# A minibinder against a Marinobacter DUF550 protein

An isoleucine in a surface loop marked this site on the target, a DUF550 domain-containing protein from Marinobacter sp. The starting design, a 79-residue minibinder, gathered nonpolar side chains around it and formed a hydrogen bond to its backbone. All structures and outcomes here were predicted computationally, and binding was never measured.

Target sequence: MKKQSDMDNALNNFQQRCFEWSVETFGIRGPTGPLQHLKSECEEAIENPEDITEFADMFLLLQDAAARAGHKMSSVYNAAIDKHTVNTKRDWPPAGETNDQGFTEHKK

Starting binder sequence: METAVEILQRLLADLERDHPERLRKIVRVDITPDGRVFVTAPGTTEPHEVTPPQLAMMLNRYFGVIDDPELERRLDEAQ

Folding the sequences together gives this model.
Amino acid sequence: MKKQSDMDNALNNFQQRCFEWSVETFGIRGPTGPLQHLKSECEEAIENPEDITEFADMFLLLQDAAARAGHKMSSVYNAAIDKHTVNTKRDWPPAGETNDQGFTEHKK
Amino acid sequence: METAVEILQRLLADLERDHPERLRKIVRVDITPDGRVFVTAPGTTEPHEVTPPQLAMMLNRYFGVIDDPELERRLDEAQ
């Protein structure tokens, strides 16, 4: 209990601090802007995947978009845990069968 | 039963009463007669449409007036 509560608080406190800055800087808007910016940041990360700041930038944008959509970051994280469990039980194509974008898509 | 727009309007009224300068610094809100909600960032002129639940959750996250789970419950029950 204490360990999970501490992690939830850490995620949510950082998200909150960044959200307050984001609101003061850009105003109250929905999640579309941060999500569109995240698309652009993904392209930068593709160019420089060795640079940890690219992933930090994507994290900041994702958590701001989540806040603007009404989601606490701890809830997003727990949903990702649940989604990972689902993904481990799906059928996936064999290794080496990537799509034309270089990643594997799950079988229906 | 209270609608999501009515929940938002009461939250805005409380914020106008209790935090008028902080509110003015982050948003101008326009609600149309048919209940559509638009927000404009201070210093800009372009409005952006948001849903009443979206705006209520963002404002409450910034100001902390209502416990988030309670606000979520009220919005889920709203018509």
């Amino acid at each position: 209990m204490k360990k999970q509560s501490d992690m939830d608080n850490a995620l949510n406190n950082f998200q909150q601090r960044c959200f307050e800055w984001s609101v003061e800087t850009f105003g109250i808007r929905g999640p579309t802007g941060p999500l569109q910016h995240l698309k652009s940041e993904c392209e930068e990360a593709i160019e420089n995947p060795e640079d940890i700041t690219e992933f930090a930038d994507m994290f900041l944008l994702l958590q701001d978009a989540a806040a603007r959509a009404g989601h606490k970051m701890s809830s997003v994280y727990n949903a990702a845990i649940d989604k990972h469990t689902v993904n481990t039980k799906r059928d996936w194509p064999p290794a080496g069968e990537t799509n034309d974008q270089g990643f594997t898509e799950h079988k229906k | 039963m209270e609608t999501a727009v009515e929940i938002l309007q009461r939250l805005l009224a409380d914020l106008e009463r209790d935090h008028p300068e902080r509110l003015r610094k982050i948003v101008r809100v326009d609600i149309t007669p048919d209940g559509r909600v638009f927000v404009t960032a201070p210093g800009t002129t372009e409005p952006h449409e948001v849903t009443p639940p979206q705006l209520a959750m963002m404002l409450n996250r910034y100001f902390g007036v209502i416990d988030d789970p309670e606000l979520e419950r009220r919005l889920d029950e709203a018509q």

That isoleucine was target I28, and binder I26, V27, V39 and M58 lay against it, with I26 supplying the backbone hydrogen bond. Binder helix 3 also reached the target helix bearing F19, V23 and E24. Each mutant below carried one change to the binder and was compared with the parent, meaning the best design up to that point.

## Target K72 and the R29–G30 loop

The P69D change replaced a proline in binder helix 4 that had no lasting contact with the target. This mutant scored above the starting design and became the parent. The new aspartate formed a salt bridge with target K72. A negative charge near that lysine probably helped, although removing the rigid proline could also have contributed.

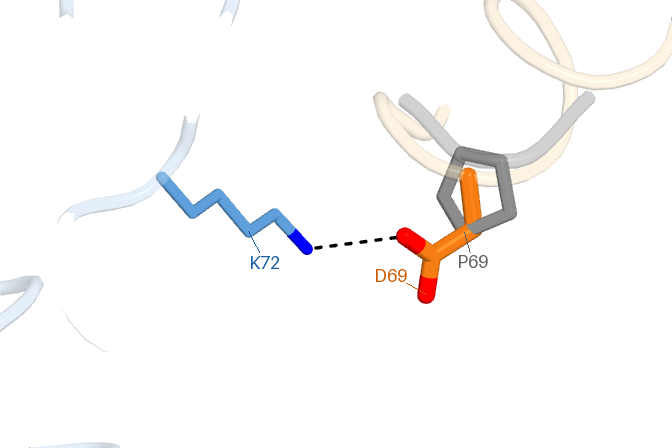
The P69D change beside target K72, with the old side chain in gray, the new one in orange and the target in blue. Only one of the repeated predictions is pictured each time, with dashes for its possible hydrogen bonds; the description keeps to bonds found in a majority of the models.

H48E altered a binder loop where the histidine had rested against target R29. It scored far above the parent and was carried forward along with D69. The glutamate formed a hydrogen bond to the backbone of target G30, and binder A41 gained a contact with target R29. A carboxylate is a good partner for an exposed backbone NH, so E48 plausibly anchored the two loops together, perhaps helped by the positive charge of the neighboring arginine.

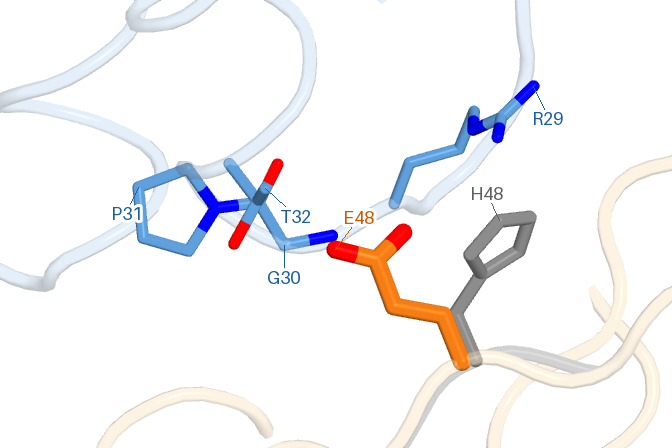
Binder H48E with target R29, G30, P31 and T32.

## Binder helix 3 and its flanks

In helix 3, Q54Y put a tyrosine in place of a glutamine that had leaned on target A69. The mutant scored far below the parent and was dropped. The prediction gave no reliable placement of the binder, so the tyrosine's contacts could not be read. One possibility was that a stiff aromatic ring could not fit where the slimmer, flexible glutamine had lain.

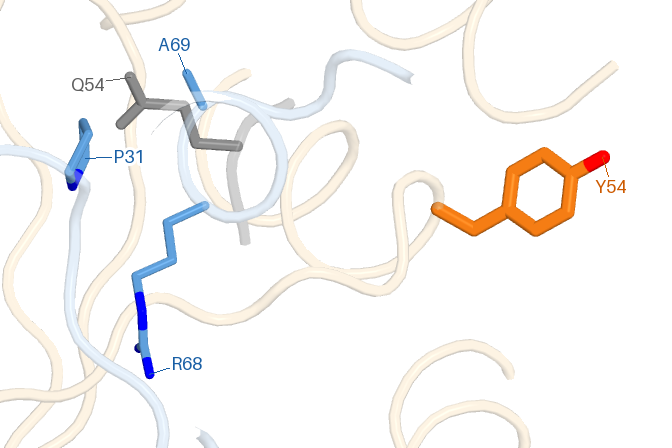
The Q54Y mutant laid onto the parent's pose, with target P31, R68 and A69.

One helical turn along, M58Q exchanged a methionine nestled among target F19, I28, R29 and R68 for a polar residue of similar length. It scored about level with the parent, and M58 stayed. Glutamine still touched target F19, I28 and R68, and it added hydrogen bonds to the backbones of R29 and R68 and to the R68 side chain. Binder Q54 also met target P31. The new bonds may only have repaid the cost of taking an amide out of water.

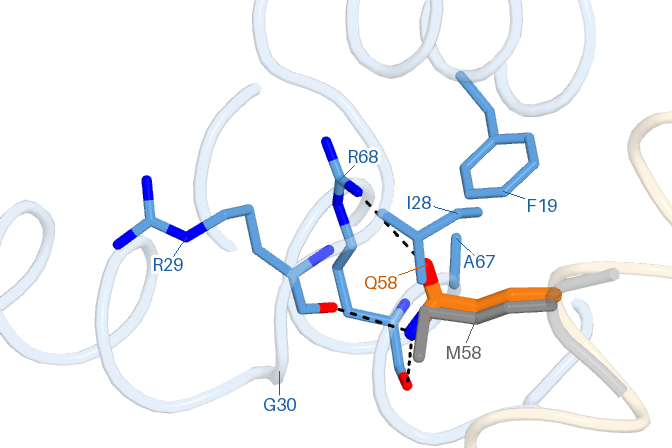
Binder M58Q among target F19, I28, R29, G30, A67 and R68.

V50S changed a valine that only grazed target G30 from the loop before helix 3. The serine version scored below the parent and was set aside. S50 held no consistent contact with the target, and the interface shifted elsewhere. Binder V39, Q54 and M57 lost their respective contacts with target I28, A69 and G70, while binder L59 settled against I28. This suggested that the valine helped to position other binder residues despite touching little of the target itself.

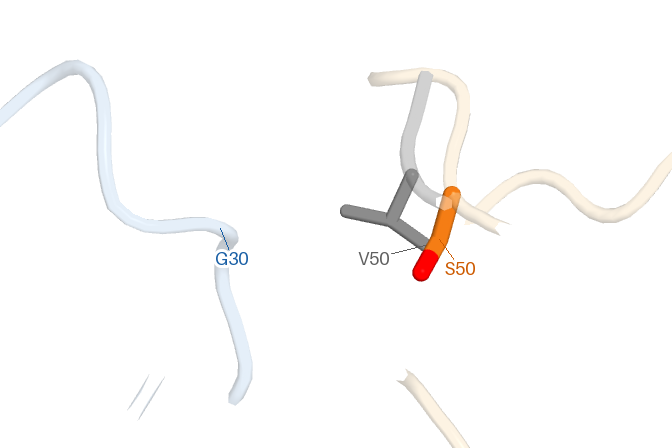
Binder V50S next to target G30.

Back in helix 4, D69E lengthened the acidic side chain that formed the salt bridge with target K72. The mutant scored on a par with the parent, which kept its aspartate. Glutamate made only glancing contact with the lysine, so a well-formed salt bridge seemed unnecessary. The earlier gain at this position more likely came from something both acids shared, such as a negative charge in the area or the absence of proline.

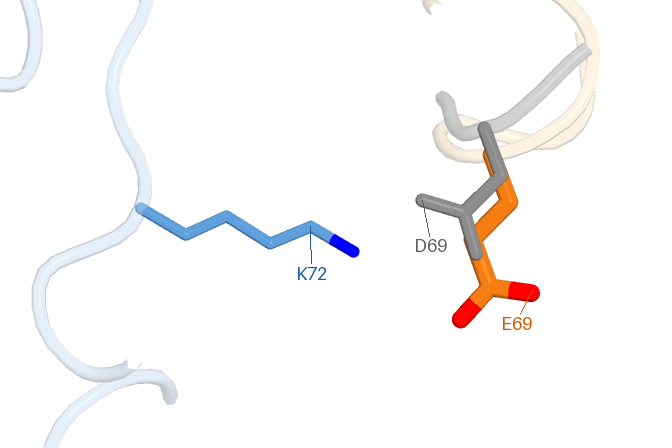
Binder D69E and target K72.

L55Y introduced an aromatic ring into helix 3, at a leucine that lightly brushed target I28. This scored far below the parent, and the leucine was retained. No dependable model of the complex emerged, leaving no contacts to explain the drop. The leucine may have occupied a tight space between the binder's core and the target loop, with no room for a larger side chain ending in a hydroxyl.

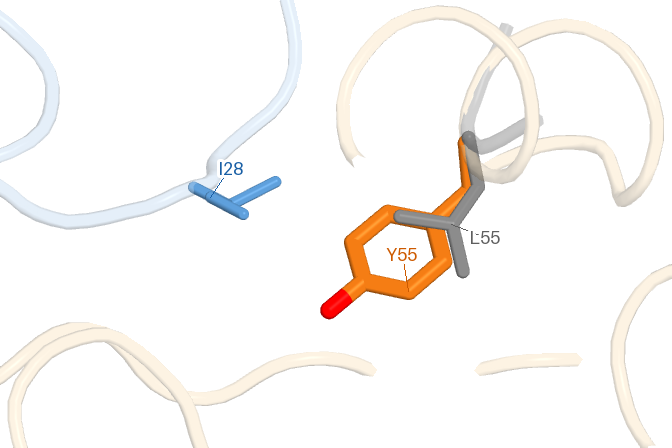
Binder L55Y near target I28.

R61G removed a long side chain from helix 3. The arginine had lain against target Q16, F19 and A67 and formed a hydrogen bond to the backbone of target H71, while its own backbone bonded to Q16. The mutant scored roughly even with the parent and was not adopted. Glycine preserved only the backbone bond to Q16, and binder D68 picked up a contact with target K72. The arginine side chain apparently gave little net benefit, or else the new contact offset its loss.

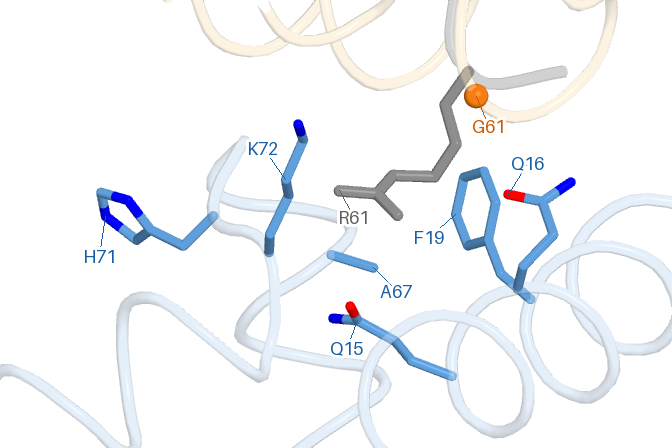
Binder R61G with target Q15, Q16, F19, A67, H71 and K72.

## Around the target's I28 loop

E48S shortened the binder loop residue whose carboxylate reached the backbone of target G30. It scored below the parent, so glutamate remained. Serine found no stable partner on the target. Although its hydroxyl can form hydrogen bonds, it was probably too short to span the gap. Together with the original histidine, this indicated that polarity alone was insufficient here, and that glutamate's reach and charge suited the site.

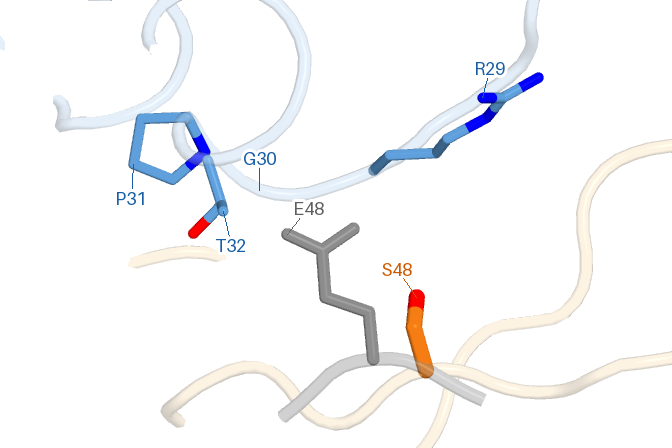
Binder E48S facing target R29, G30, P31 and T32.

A41M enlarged a binder loop alanine that sat against target G27 and R29. The mutant scored far below the parent and was discarded. Methionine touched target F26 in place of the alanine's partners, and binder L59 came against target I28. Because glycine has no side chain, target G27 allowed a close approach, and the long methionine probably spoiled a fit that a methyl group could make.

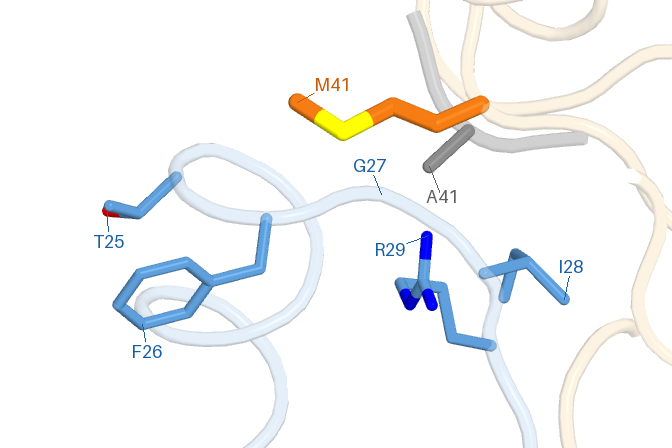
Binder A41M alongside target T25, F26, G27, I28 and R29.

A41W replaced the same alanine, still against target G27 and R29 in the parent, with tryptophan. It too scored far below the parent, and A41 stayed. This time the binder's position on the target was left uncertain. With both a flexible chain and a rigid ring faring badly, lack of space was the simplest reading of position 41.

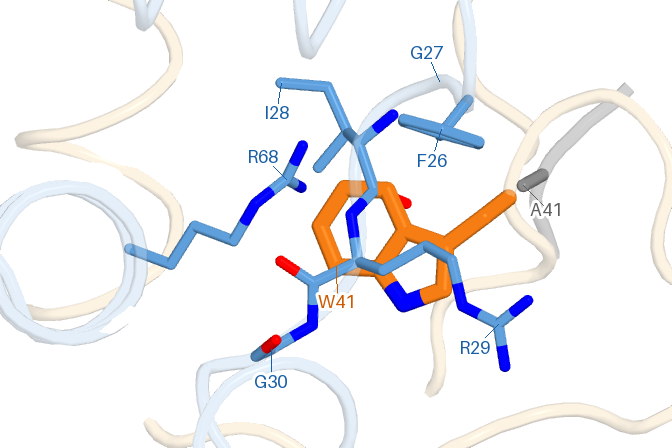
The A41W mutant superimposed on the parent's pose, with target F26, G27, I28, R29, G30 and R68.

L59Y changed a helix 3 leucine that made only marginal contact with target I28. The tyrosine mutant scored far below the parent and went no further. It yielded no trustworthy arrangement of the two chains, so the cause could not be seen. L59 lay one turn from binder L55 on the same helical face, and tyrosine may have crowded the nonpolar packing that supported the binding surface.

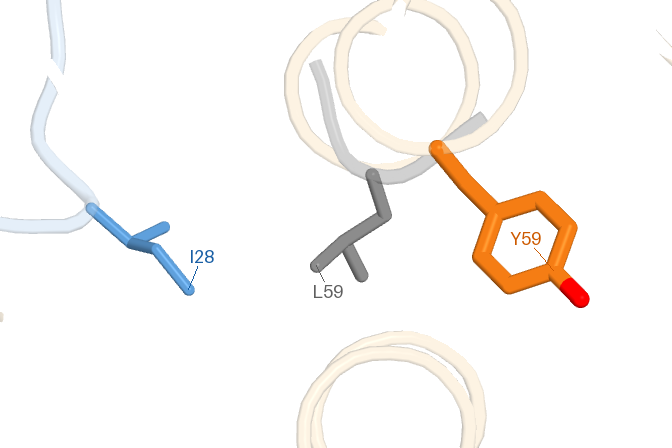
Binder L59Y near target I28.

## Along helix 3, from target G70 to E24

Near the start of helix 3, P53Y replaced a proline that had no persistent contact with the target. The mutant scored above the parent and took its place, adding Y53 to E48 and D69. The tyrosine lay against target G70 and formed a hydrogen bond to its backbone. Glycine leaves the main chain accessible, which probably suited a flat ring with a polar tip. There also appeared to be room for bulk at this edge of the interface, though any effect of losing the proline was not tested separately.

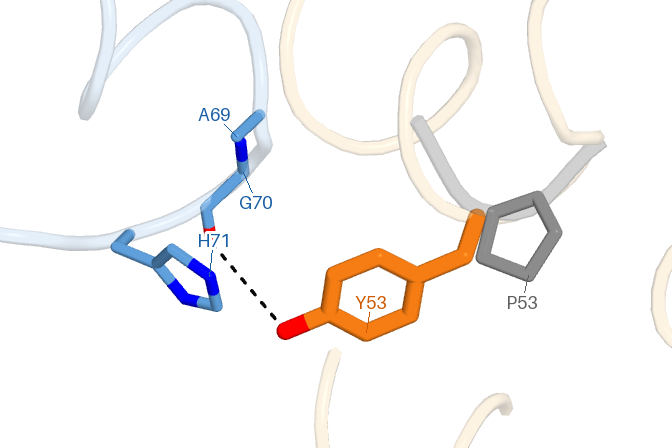
Binder P53Y with target A69, G70 and H71.

Toward the other end of the helix, Y62N replaced a tyrosine that stretched across target E20, V23 and E24 and formed a hydrogen bond to E24. Asparagine scored below the new parent and was not kept. It merely skimmed target F19 and V23, and the bond to E24 was gone. The shorter side chain seemed unable either to cover this part of the target helix or to reach the carboxylate.

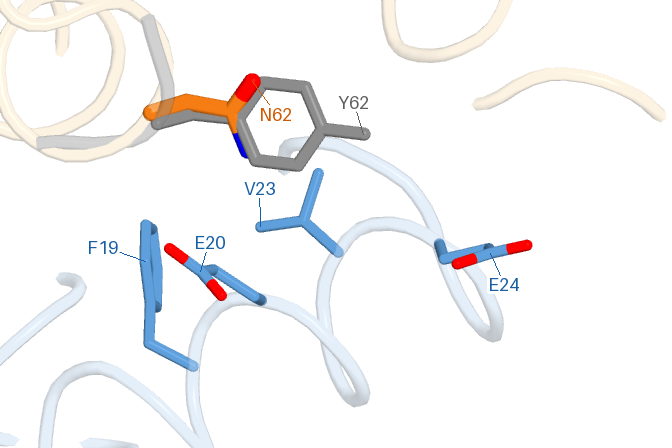
Binder Y62N opposite target F19, E20, V23 and E24.

Y62D put an acid in place of that same tyrosine, with its contacts to target E20, V23 and E24. This mutant scored far below the parent, leaving Y62 in place. Aspartate made only faint contact with target F19, E20 and V23. Like asparagine it gave up the ring and the hydrogen bond, but it also brought a negative charge toward target E20 and E24. Since the two replacements were similar in size, repulsion was a likely reason for the larger drop.

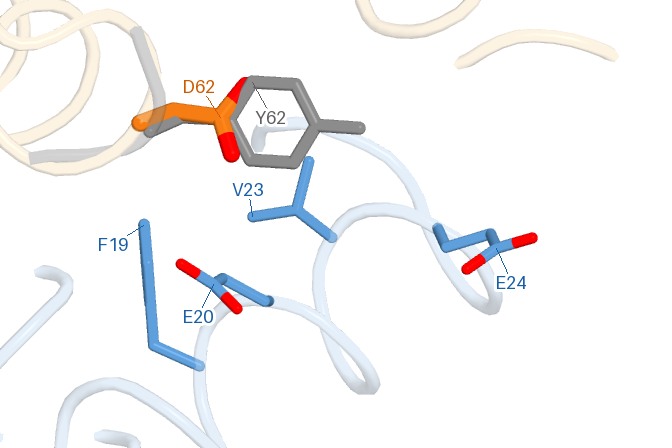
Binder Y62D opposite target F19, E20, V23 and E24.

L55Y was then made in the parent carrying Y53, where the helix 3 leucine still only brushed target I28. As before, it scored far below the parent and was rejected. Again the complex could not be modelled with confidence. The added contact at target G70 did not rescue the change, consistent with a local problem of fit at binder position 55.

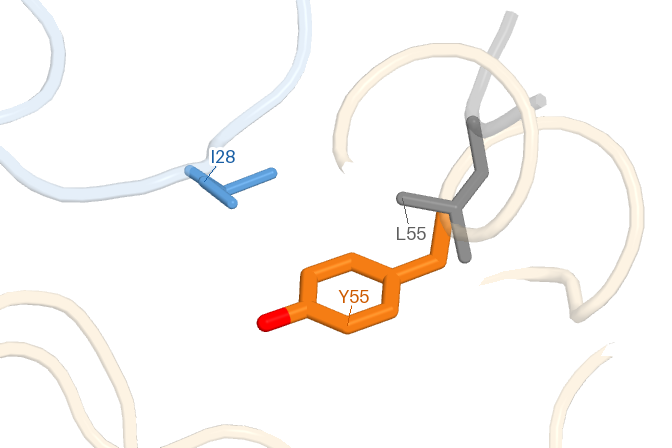
L55Y in the Y53-containing binder, with target I28.

## The whole interface

The best design combined H48E, P53Y and P69D. It scored far above the starting design, and its interface was predicted with confidence.

Final binder sequence: METAVEILQRLLADLERDHPERLRKIVRVDITPDGRVFVTAPGTTEPEEVTPYQLAMMLNRYFGVIDDDELERRLDEAQ

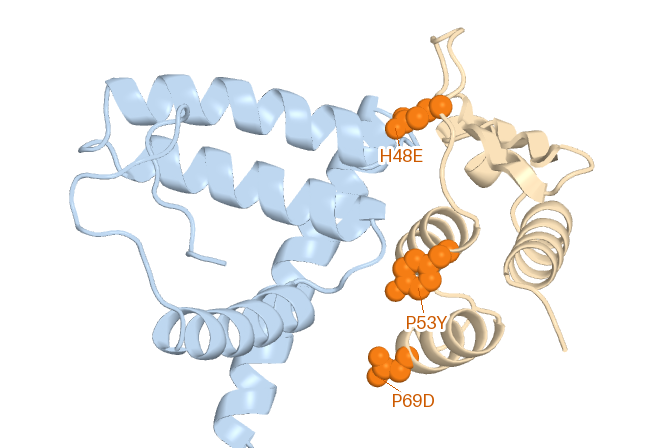
The final complex, with the target in pale blue, the binder in pale orange and the side chains that differ from the start as orange spheres.

The predictions favored a close nonpolar fit around target I28. Binder I26, V27 and V39 lined this region, and I26 bonded to the target backbone, though these positions were never varied. Binder position 58 spanned target F19, I28 and R68 and accepted either methionine or glutamine. Nearby, the models preferred a small alanine at binder position 41, valine at 50 and leucines at 55 and 59. The extent of contact was a poor guide to sensitivity, since changes to that valine and those leucines were costly while the well-connected R61 side chain could be removed with little effect.

Around this center, the predictions favored glutamate at binder position 48 to reach the backbone of target G30, tyrosine at 53 against target G70, tyrosine at 62 across target V23 and E24, and either acid at 69 near target K72. The binder changes they argued against were bulky residues at 41, tyrosine at 54, 55 or 59, serine at 48 or 50, and short polar side chains at 62, especially a negatively charged one facing the target's glutamates.